The binder covered a largely helical surface of a bacterial ABM domain-containing protein, where hydrophobic and acidic side chains lie alongside a loop and part of a strand. It was an 83-residue minibinder that faced the target with its second and third helices.

Target sequence: MAIAVLLEVQVKPEDVDAMKAFFKEILPDTRAYEGCLGIDVYGNMDDGANLVLYERWESRPHYEKYLAWRQETGVVEKLGSMLAGPPSIRYFDPVDA

Starting binder sequence: SEADAEFDGMAQELKDLIRGFDEAVAAGDPAAIYYGQAAAFQMGEIKRHVEDNPDAPEETRRKLREIVKEYREAMKRVTEYRQ

The predicted pose of the binder on its target:
Amino acid sequence: MAIAVLLEVQVKPEDVDAMKAFFKEILPDTRAYEGCLGIDVYGNMDDGANLVLYERWESRPHYEKYLAWRQETGVVEKLGSMLAGPPSIRYFDPVDA
Amino acid sequence: SEADAEFDGMAQELKDLIRGFDEAVAAGDPAAIYYGQAAAFQMGEIKRHVEDNPDAPEETRRKLREIVKEYREAMKRVTEYRQ
Repeated sequence: MAIAVLLEVQVKPEDVDAMKAFFKEILPDTRAYEGCLGIDVYGNMDDGANLVLYERWESRPHYEKYLAWRQETGVVEKLGSMLAGPPSIRYFDPVDA
Repeated sequence: SEADAEFDGMAQELKDLIRGFDEAVAAGDPAAIYYGQAAAFQMGEIKRHVEDNPDAPEETRRKLREIVKEYREAMKRVTEYRQ
């Protein structure tokens, strides 16, 4: 069963534009990665430094393998350099509703 | 200084995440993966702080060298855990 992954970040206010540009740069490779079914990025209307990535993946192991690759290639550390605090990554099964 | 105190807090948080990883592995807790990921994000924050404060005193520079070494060793354990 496909899953949803929600990545929520609080970006340093001075880095918001850089973060959005960085997502534009890296997300095409994410969308092409094995098991990725799509990613949409949303900005919090009440806090422009708060972004949520709504990601769909074939499985949790697919996402975890992808994230390991980003860690090994230094992308996670670069993302961290623009954050005001720890990110949130949460995993959800579909619910029949 | 305020910058040095902020560095100390960031370094301590990284040490806490590394400890959380090792404890989660020892407990068989699958949360171990998230501690390893969190440590990498935190190292990014530390690197940015260092770049923003190039005139740090030798004490802070020594602490930086120590935490970078600790981080690198921890990431080897994270890589081994994932295999």

All structures and changes in binding described here were predicted by computer, and none was measured experimentally. Each step mutated the template, meaning the best binder so far, and was compared with it.

## Step 1: A40T/R48P

In binder helix 2, Ala40 rested against target Gln71 and Val76, while Arg48 formed salt bridges with target Glu14 and Asp15 and hydrogen-bonded to the Ser81 backbone. The double mutant ranked far worse and could not be placed reliably. Proline removed the charge and may have distorted the helix, although threonine could also have contributed.

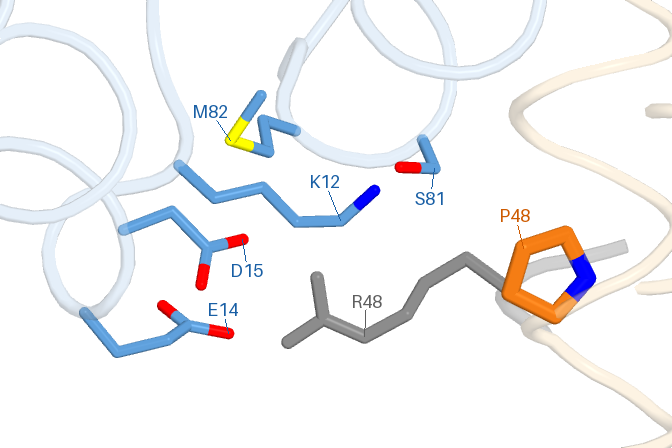
R48P laid onto the template's pose, with the old side chain gray, the new one orange and target residues, including Glu14, Asp15 and Ser81, blue. These views use one predicted model apiece and draw its polar contacts as dashes; the text counts only contacts that most of the models share.

## Step 2: Y34W

Tyr34, in binder helix 2, hydrogen-bonded to target Arg60 and Glu64 and lay against Tyr91. Tryptophan was predicted to destabilize the complex greatly. No dependable pose emerged, perhaps because the larger ring did not fit there.

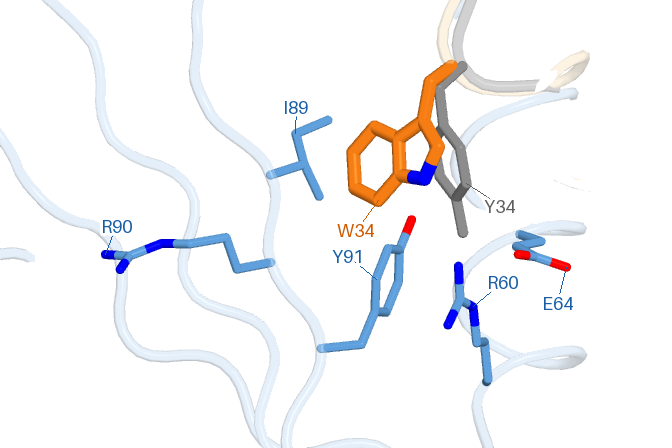
Y34W laid onto the template's pose, near target Arg60, Glu64 and Tyr91.

## Step 3: A40P

Binder Ala40, which touched target Gln71 and Val76, became proline. This variant came out far ahead in the prediction and became the template. Pro40 kept both partners, while binder Tyr34 lost its contacts with target Arg60 and Tyr91. Proline usually strains a helix, and these contacts do not explain the gain.

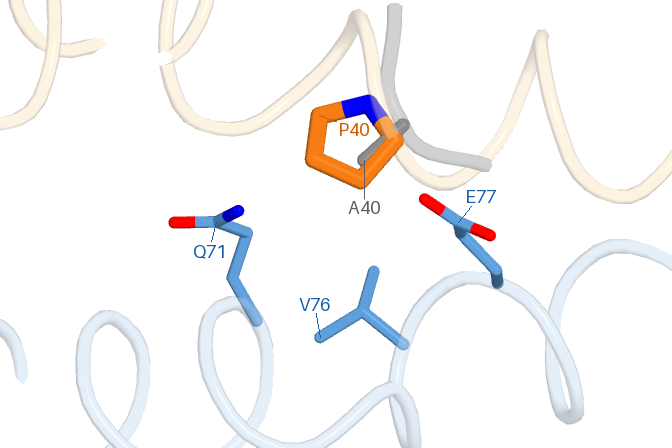
A40P beside target Gln71, Val76 and Glu77.

## Step 4: I33V/R48M

Ile33 of binder helix 2 leaned on target Glu64, and Arg48 engaged target Lys12, Glu14, Asp15 and Ser81. The mutant was predicted to bind far worse, and its placement was uncertain. Methionine is long but cannot form salt bridges, a plausible cause that was not separated from I33V.

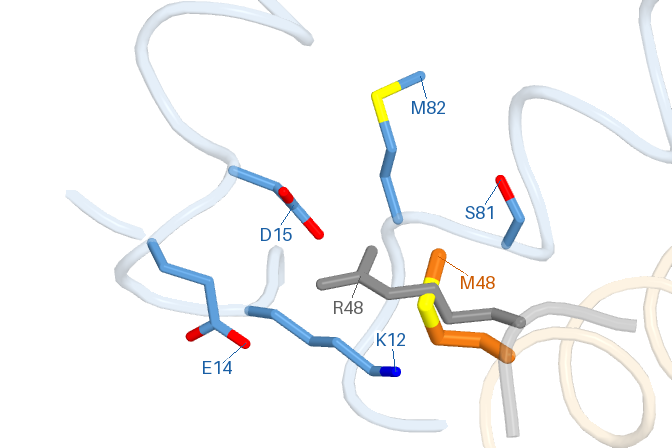
R48M near target Lys12, Glu14, Asp15 and Ser81.

## Step 5: I33M/M75Q

Binder Ile33 contacted target Glu64, and Met75, in helix 3, lay against target Gln71. Replacing both gave a design that ranked worse. Met33 still reached Glu64, but Gln75 made no lasting contact, suggesting that the cost lay in the lost methionine packing.

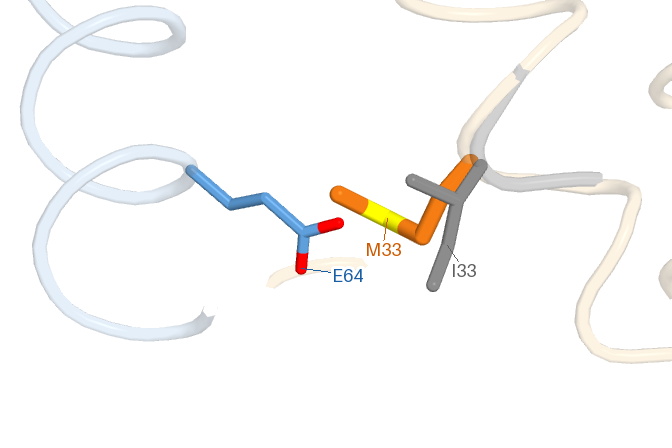
I33M beside target Glu64.

## Step 6: I33K/R48K

Lysines replaced binder Ile33, next to target Glu64, and Arg48, the partner of target Glu14 and Asp15. The pair fell far behind in the prediction, without a reliable pose. Lysine retains the charge but lacks arginine's branched array of hydrogen-bond donors, which may have mattered, as may the change at position 33.

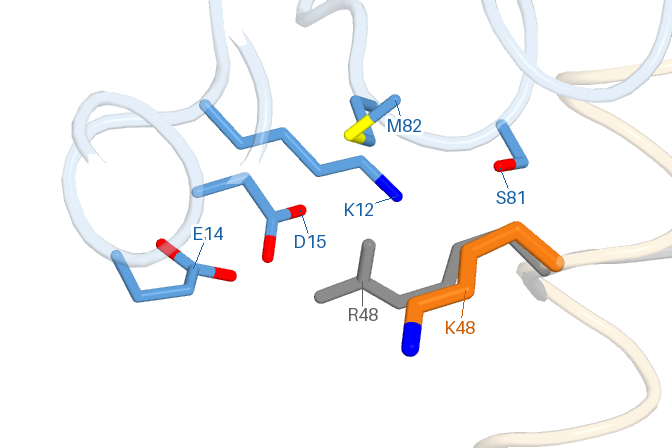
R48K near target Glu14, Asp15 and Ser81.

## Step 7: R48Y

Only binder Arg48 changed, at its site among target Lys12, Glu14, Asp15 and Ser81. Tyrosine was predicted to destabilize the complex severely, and no convincing arrangement was found. A neutral ring presumably could not replace arginine's links to the acidic side chains and backbone.

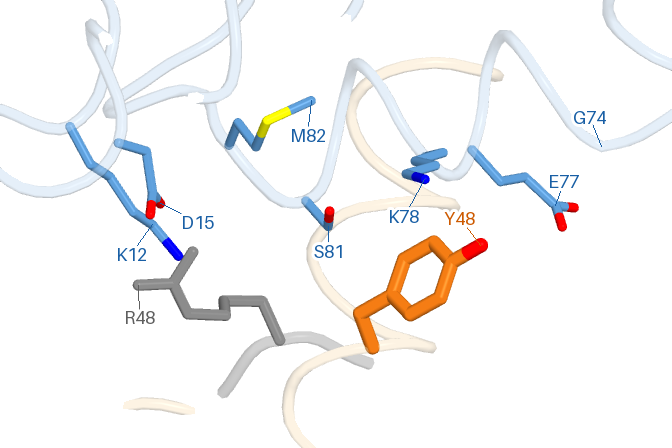
R48Y with target Lys12, Asp15, Glu77 and Ser81.

## Step 8: G44Y/R48S

Gly44 of binder helix 2 grazed target Glu77, Gly80 and Ser81, one turn from the salt bridges of binder Arg48. This combination ranked far worse and left the pose unresolved. Crowding by tyrosine, loss of the salt bridges, or both could have been responsible.

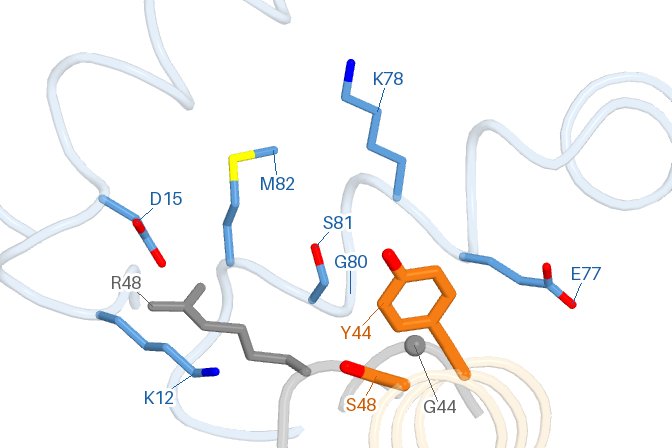
G44Y/R48S with target Asp15, Glu77, Gly80 and Ser81.

## Step 9: I33V/E45M

In binder helix 2, Ile33 touched target Glu64, and Glu45 lay against target Gly80 and Gly85. The mutations were predicted to stabilize the complex, and both were carried forward. Val33 kept the Glu64 contact, while Met45 met target Leu83 and Gly85. Methionine probably suited this nonpolar patch better than a carboxylate, although neither mutation was tested alone.

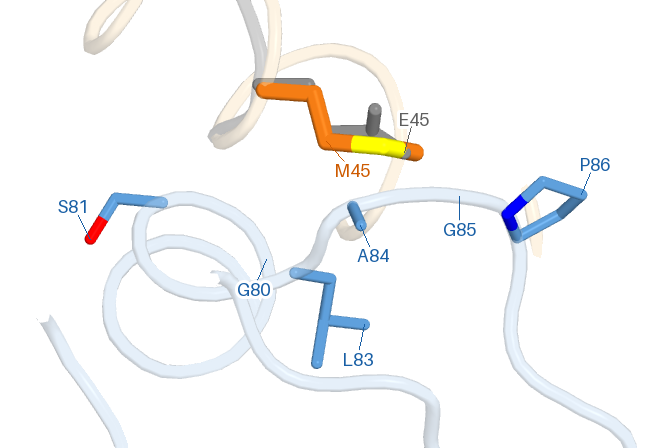
E45M beside target Gly80, Leu83 and Gly85.

## Step 10: M43F/R82L

Met43 of binder helix 2 only brushed target Glu77, while Arg82 of helix 3 touched target Ala68 and hydrogen-bonded to Gln71. The variant was predicted to bind worse. Phe43 pressed against Glu77, and Leu82 retained just a glancing contact with Ala68. The lost hydrogen bond or the ring beside a carboxylate may have been unfavorable.

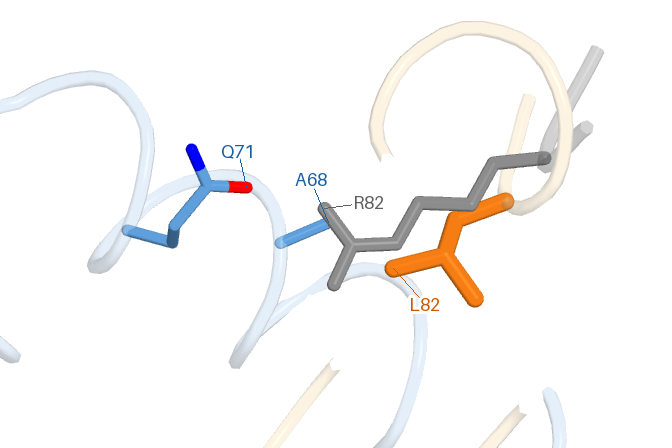
R82L near target Ala68 and Gln71.

## Step 11: M43L/M45E

Binder Met43 skimmed target Glu77, and Met45 rested on target Leu83 and Gly85. With leucine and glutamate in their places, the design came out far behind in the prediction. Glu45 traded Leu83 for Gly80, and Leu43 settled against Glu77, which lost its contacts with binder Tyr71. This fit a preference for methionine at position 45, though disturbance around Glu77 could also have counted.

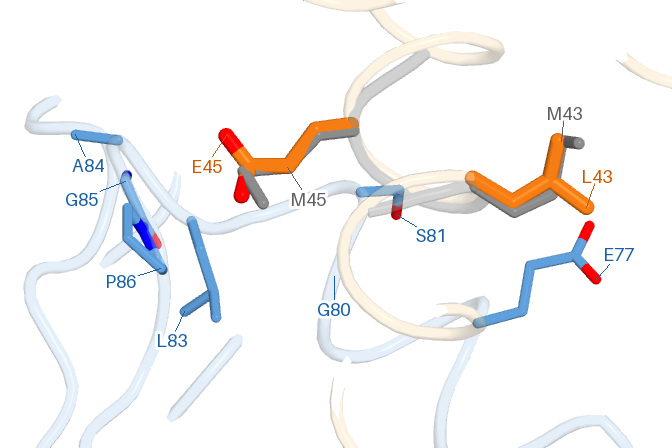
M43L/M45E with target Glu77, Gly80, Leu83 and Gly85.

## Step 12: Y34A/T79K

Binder Tyr34 by now had no persistent target contact, and Thr79, in helix 3, scarcely reached target Glu72. The double mutant ranked better and became the template. Ala34 made no stable contact either, and Lys79 remained at the fringe of Glu72. Charge attraction may have helped, but the contacts offer no clear explanation.

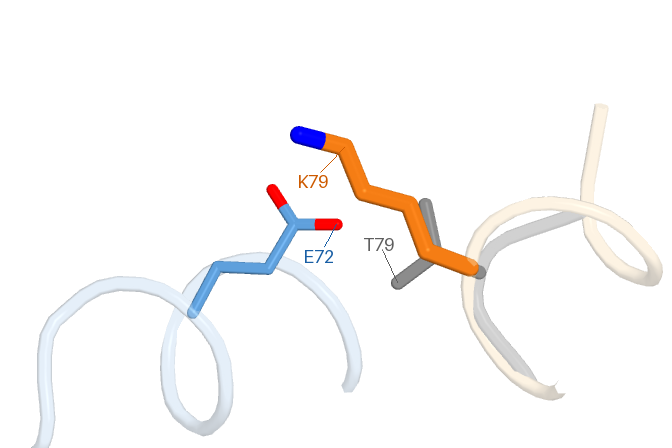
T79K near target Glu72.

## Step 13: F41L/K47D

In binder helix 2, Phe41 nestled among target Val76, Leu79, Leu83 and Pro87, and Lys47 formed a salt bridge with target Glu77. Predicted binding was far worse. Leu41 missed Leu83, Asp47 had no steady partner, and binder Val33, Gln37 and Met45 also lost contacts. Poorer hydrophobic filling and charge reversal near Glu77 were both plausible causes.

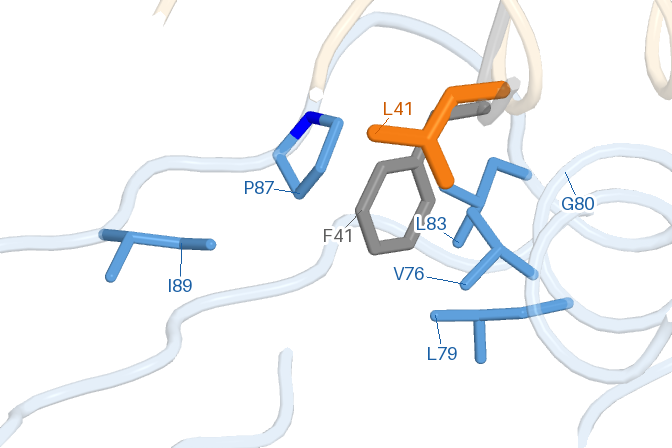
F41L among target Val76, Leu79, Leu83 and Pro87.

## Step 14: Q37V/R48K

Gln37 of binder helix 2 touched target Leu67 and hydrogen-bonded to Tyr91, while Arg48 bridged target Glu14, Asp15 and the Ser81 backbone. The mutations were predicted to destabilize the complex strongly. Val37 kept Leu67 and made a backbone hydrogen bond to target Gln71, but lost Tyr91. Lys48 merely rested on Ser81, suggesting that positive charge alone could not maintain the salt bridges.

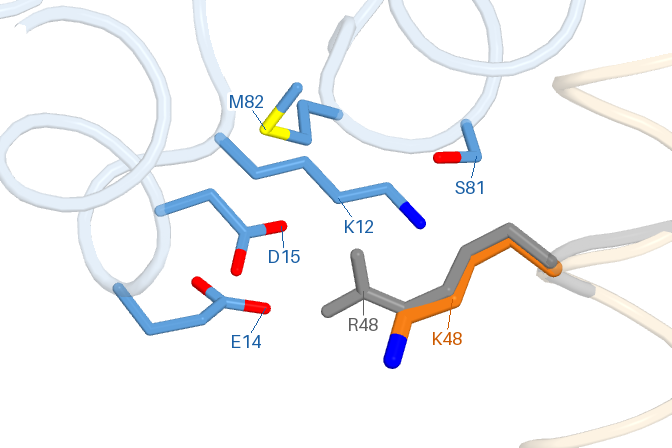
R48K with target Lys12, Glu14, Asp15 and Ser81.

## Step 15: R82Q

Glutamine replaced binder Arg82, which contacted target Ala68 and Gln71. The ranking was essentially unchanged, and the template was retained. Gln82 preserved the hydrogen bond to Gln71, while binder Lys79 gained a salt bridge with target Glu72. A charge at position 82 therefore appeared dispensable.

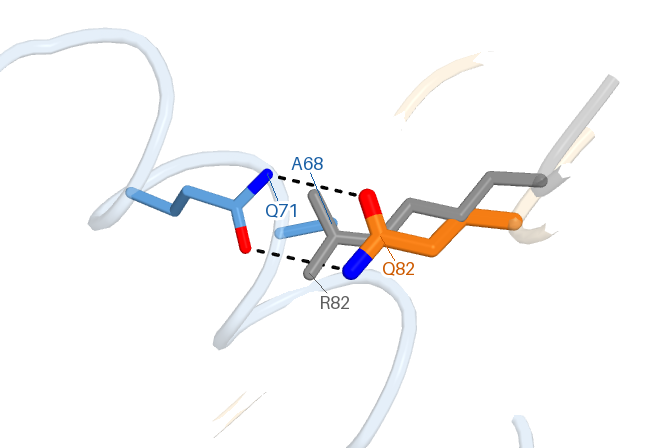
R82Q beside target Ala68 and Gln71.

## Step 16: G44A

A methyl group was added at binder Gly44, which lightly touched target Glu77, Gly80 and Ser81. The variant came out behind in the prediction. Ala44 packed against Glu77 and Gly80, but binder Pro40 lost target Val76 and binder Tyr71 lost Glu77. Even this small side chain may have wedged the helices apart.

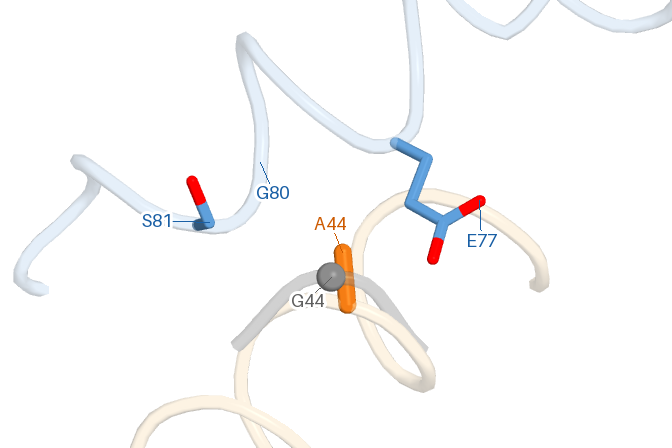
G44A facing target Glu77, Gly80 and Ser81.

## Step 17: F41L/M45L

Binder Phe41 covered target Val76, Leu79, Leu83 and Pro87, with Met45 alongside on target Leu83 and Gly85. Leucines at both positions ranked far worse. Each touched target Gly80, but neither reached Leu83, and Leu41 also lost Leu79. Reach and shape apparently mattered beyond hydrophobicity alone.

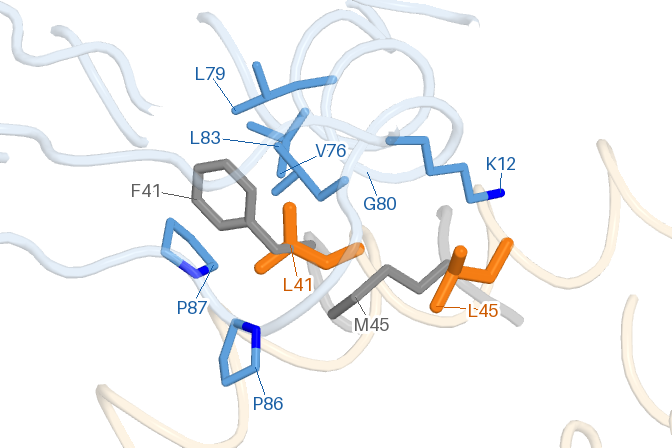
F41L/M45L with target Val76, Gly80, Leu83 and Pro87.

## Step 18: G44I/R82Y

Binder Gly44 lay just within reach of target Glu77, Gly80 and Ser81, and Arg82 engaged target Ala68 and Gln71. The mutant was predicted to bind far worse and had no trustworthy pose. Given the result with alanine, crowding by Ile44 was a likely cause, though Tyr82 may have added to it.

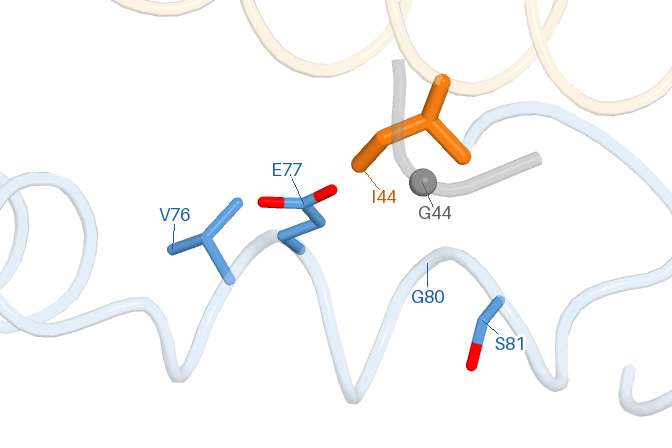
G44I near target Val76, Glu77, Gly80 and Ser81.

## The best design and the target's preferences

The best design came from step 12. It carried I33V/Y34A/A40P/E45M/T79K, ranked far better than the start and had a confidently predicted interface.

Final binder sequence: SEADAEFDGMAQELKDLIRGFDEAVAAGDPAAVAYGQAAPFQMGMIKRHVEDNPDAPEETRRKLREIVKEYREAMKRVKEYRQ

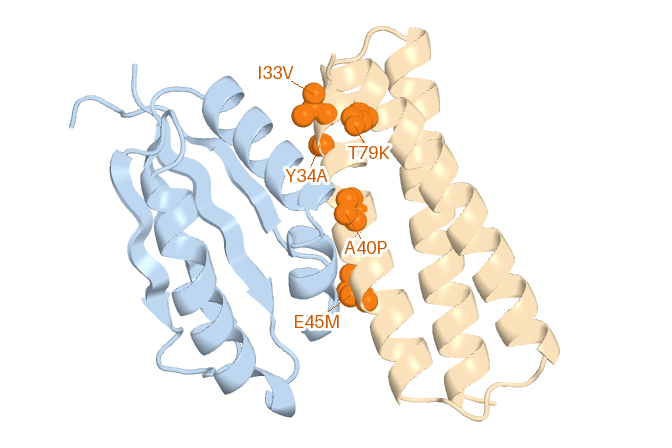
The final complex, with the target pale blue, the binder pale orange and side chains that differ from the start as orange spheres.

The predictions favored an interface carried by binder helix 2, with Phe41 and the long, nonpolar Met45 covering the hydrophobic patch around target Leu83. Beside it, they favored arginine at position 48 for target Glu14, Asp15 and the Ser81 backbone, and Lys47 with Tyr71 of helix 3 for target Glu77. Proline was preferred at binder position 40 and glycine at 44, while hydrogen-bonding side chains at 37 and 82 suited target Tyr91 and Gln71. The evidence for positions 37, 41, 45 and 47 came only from paired mutations, and that for Tyr71 only from its contacts.

The predictions argued against replacing binder Arg48, adding bulk at position 44 or placing tryptophan at 34. Less directly, they also disfavored shrinking Phe41 and putting an acidic residue at 45 or 47.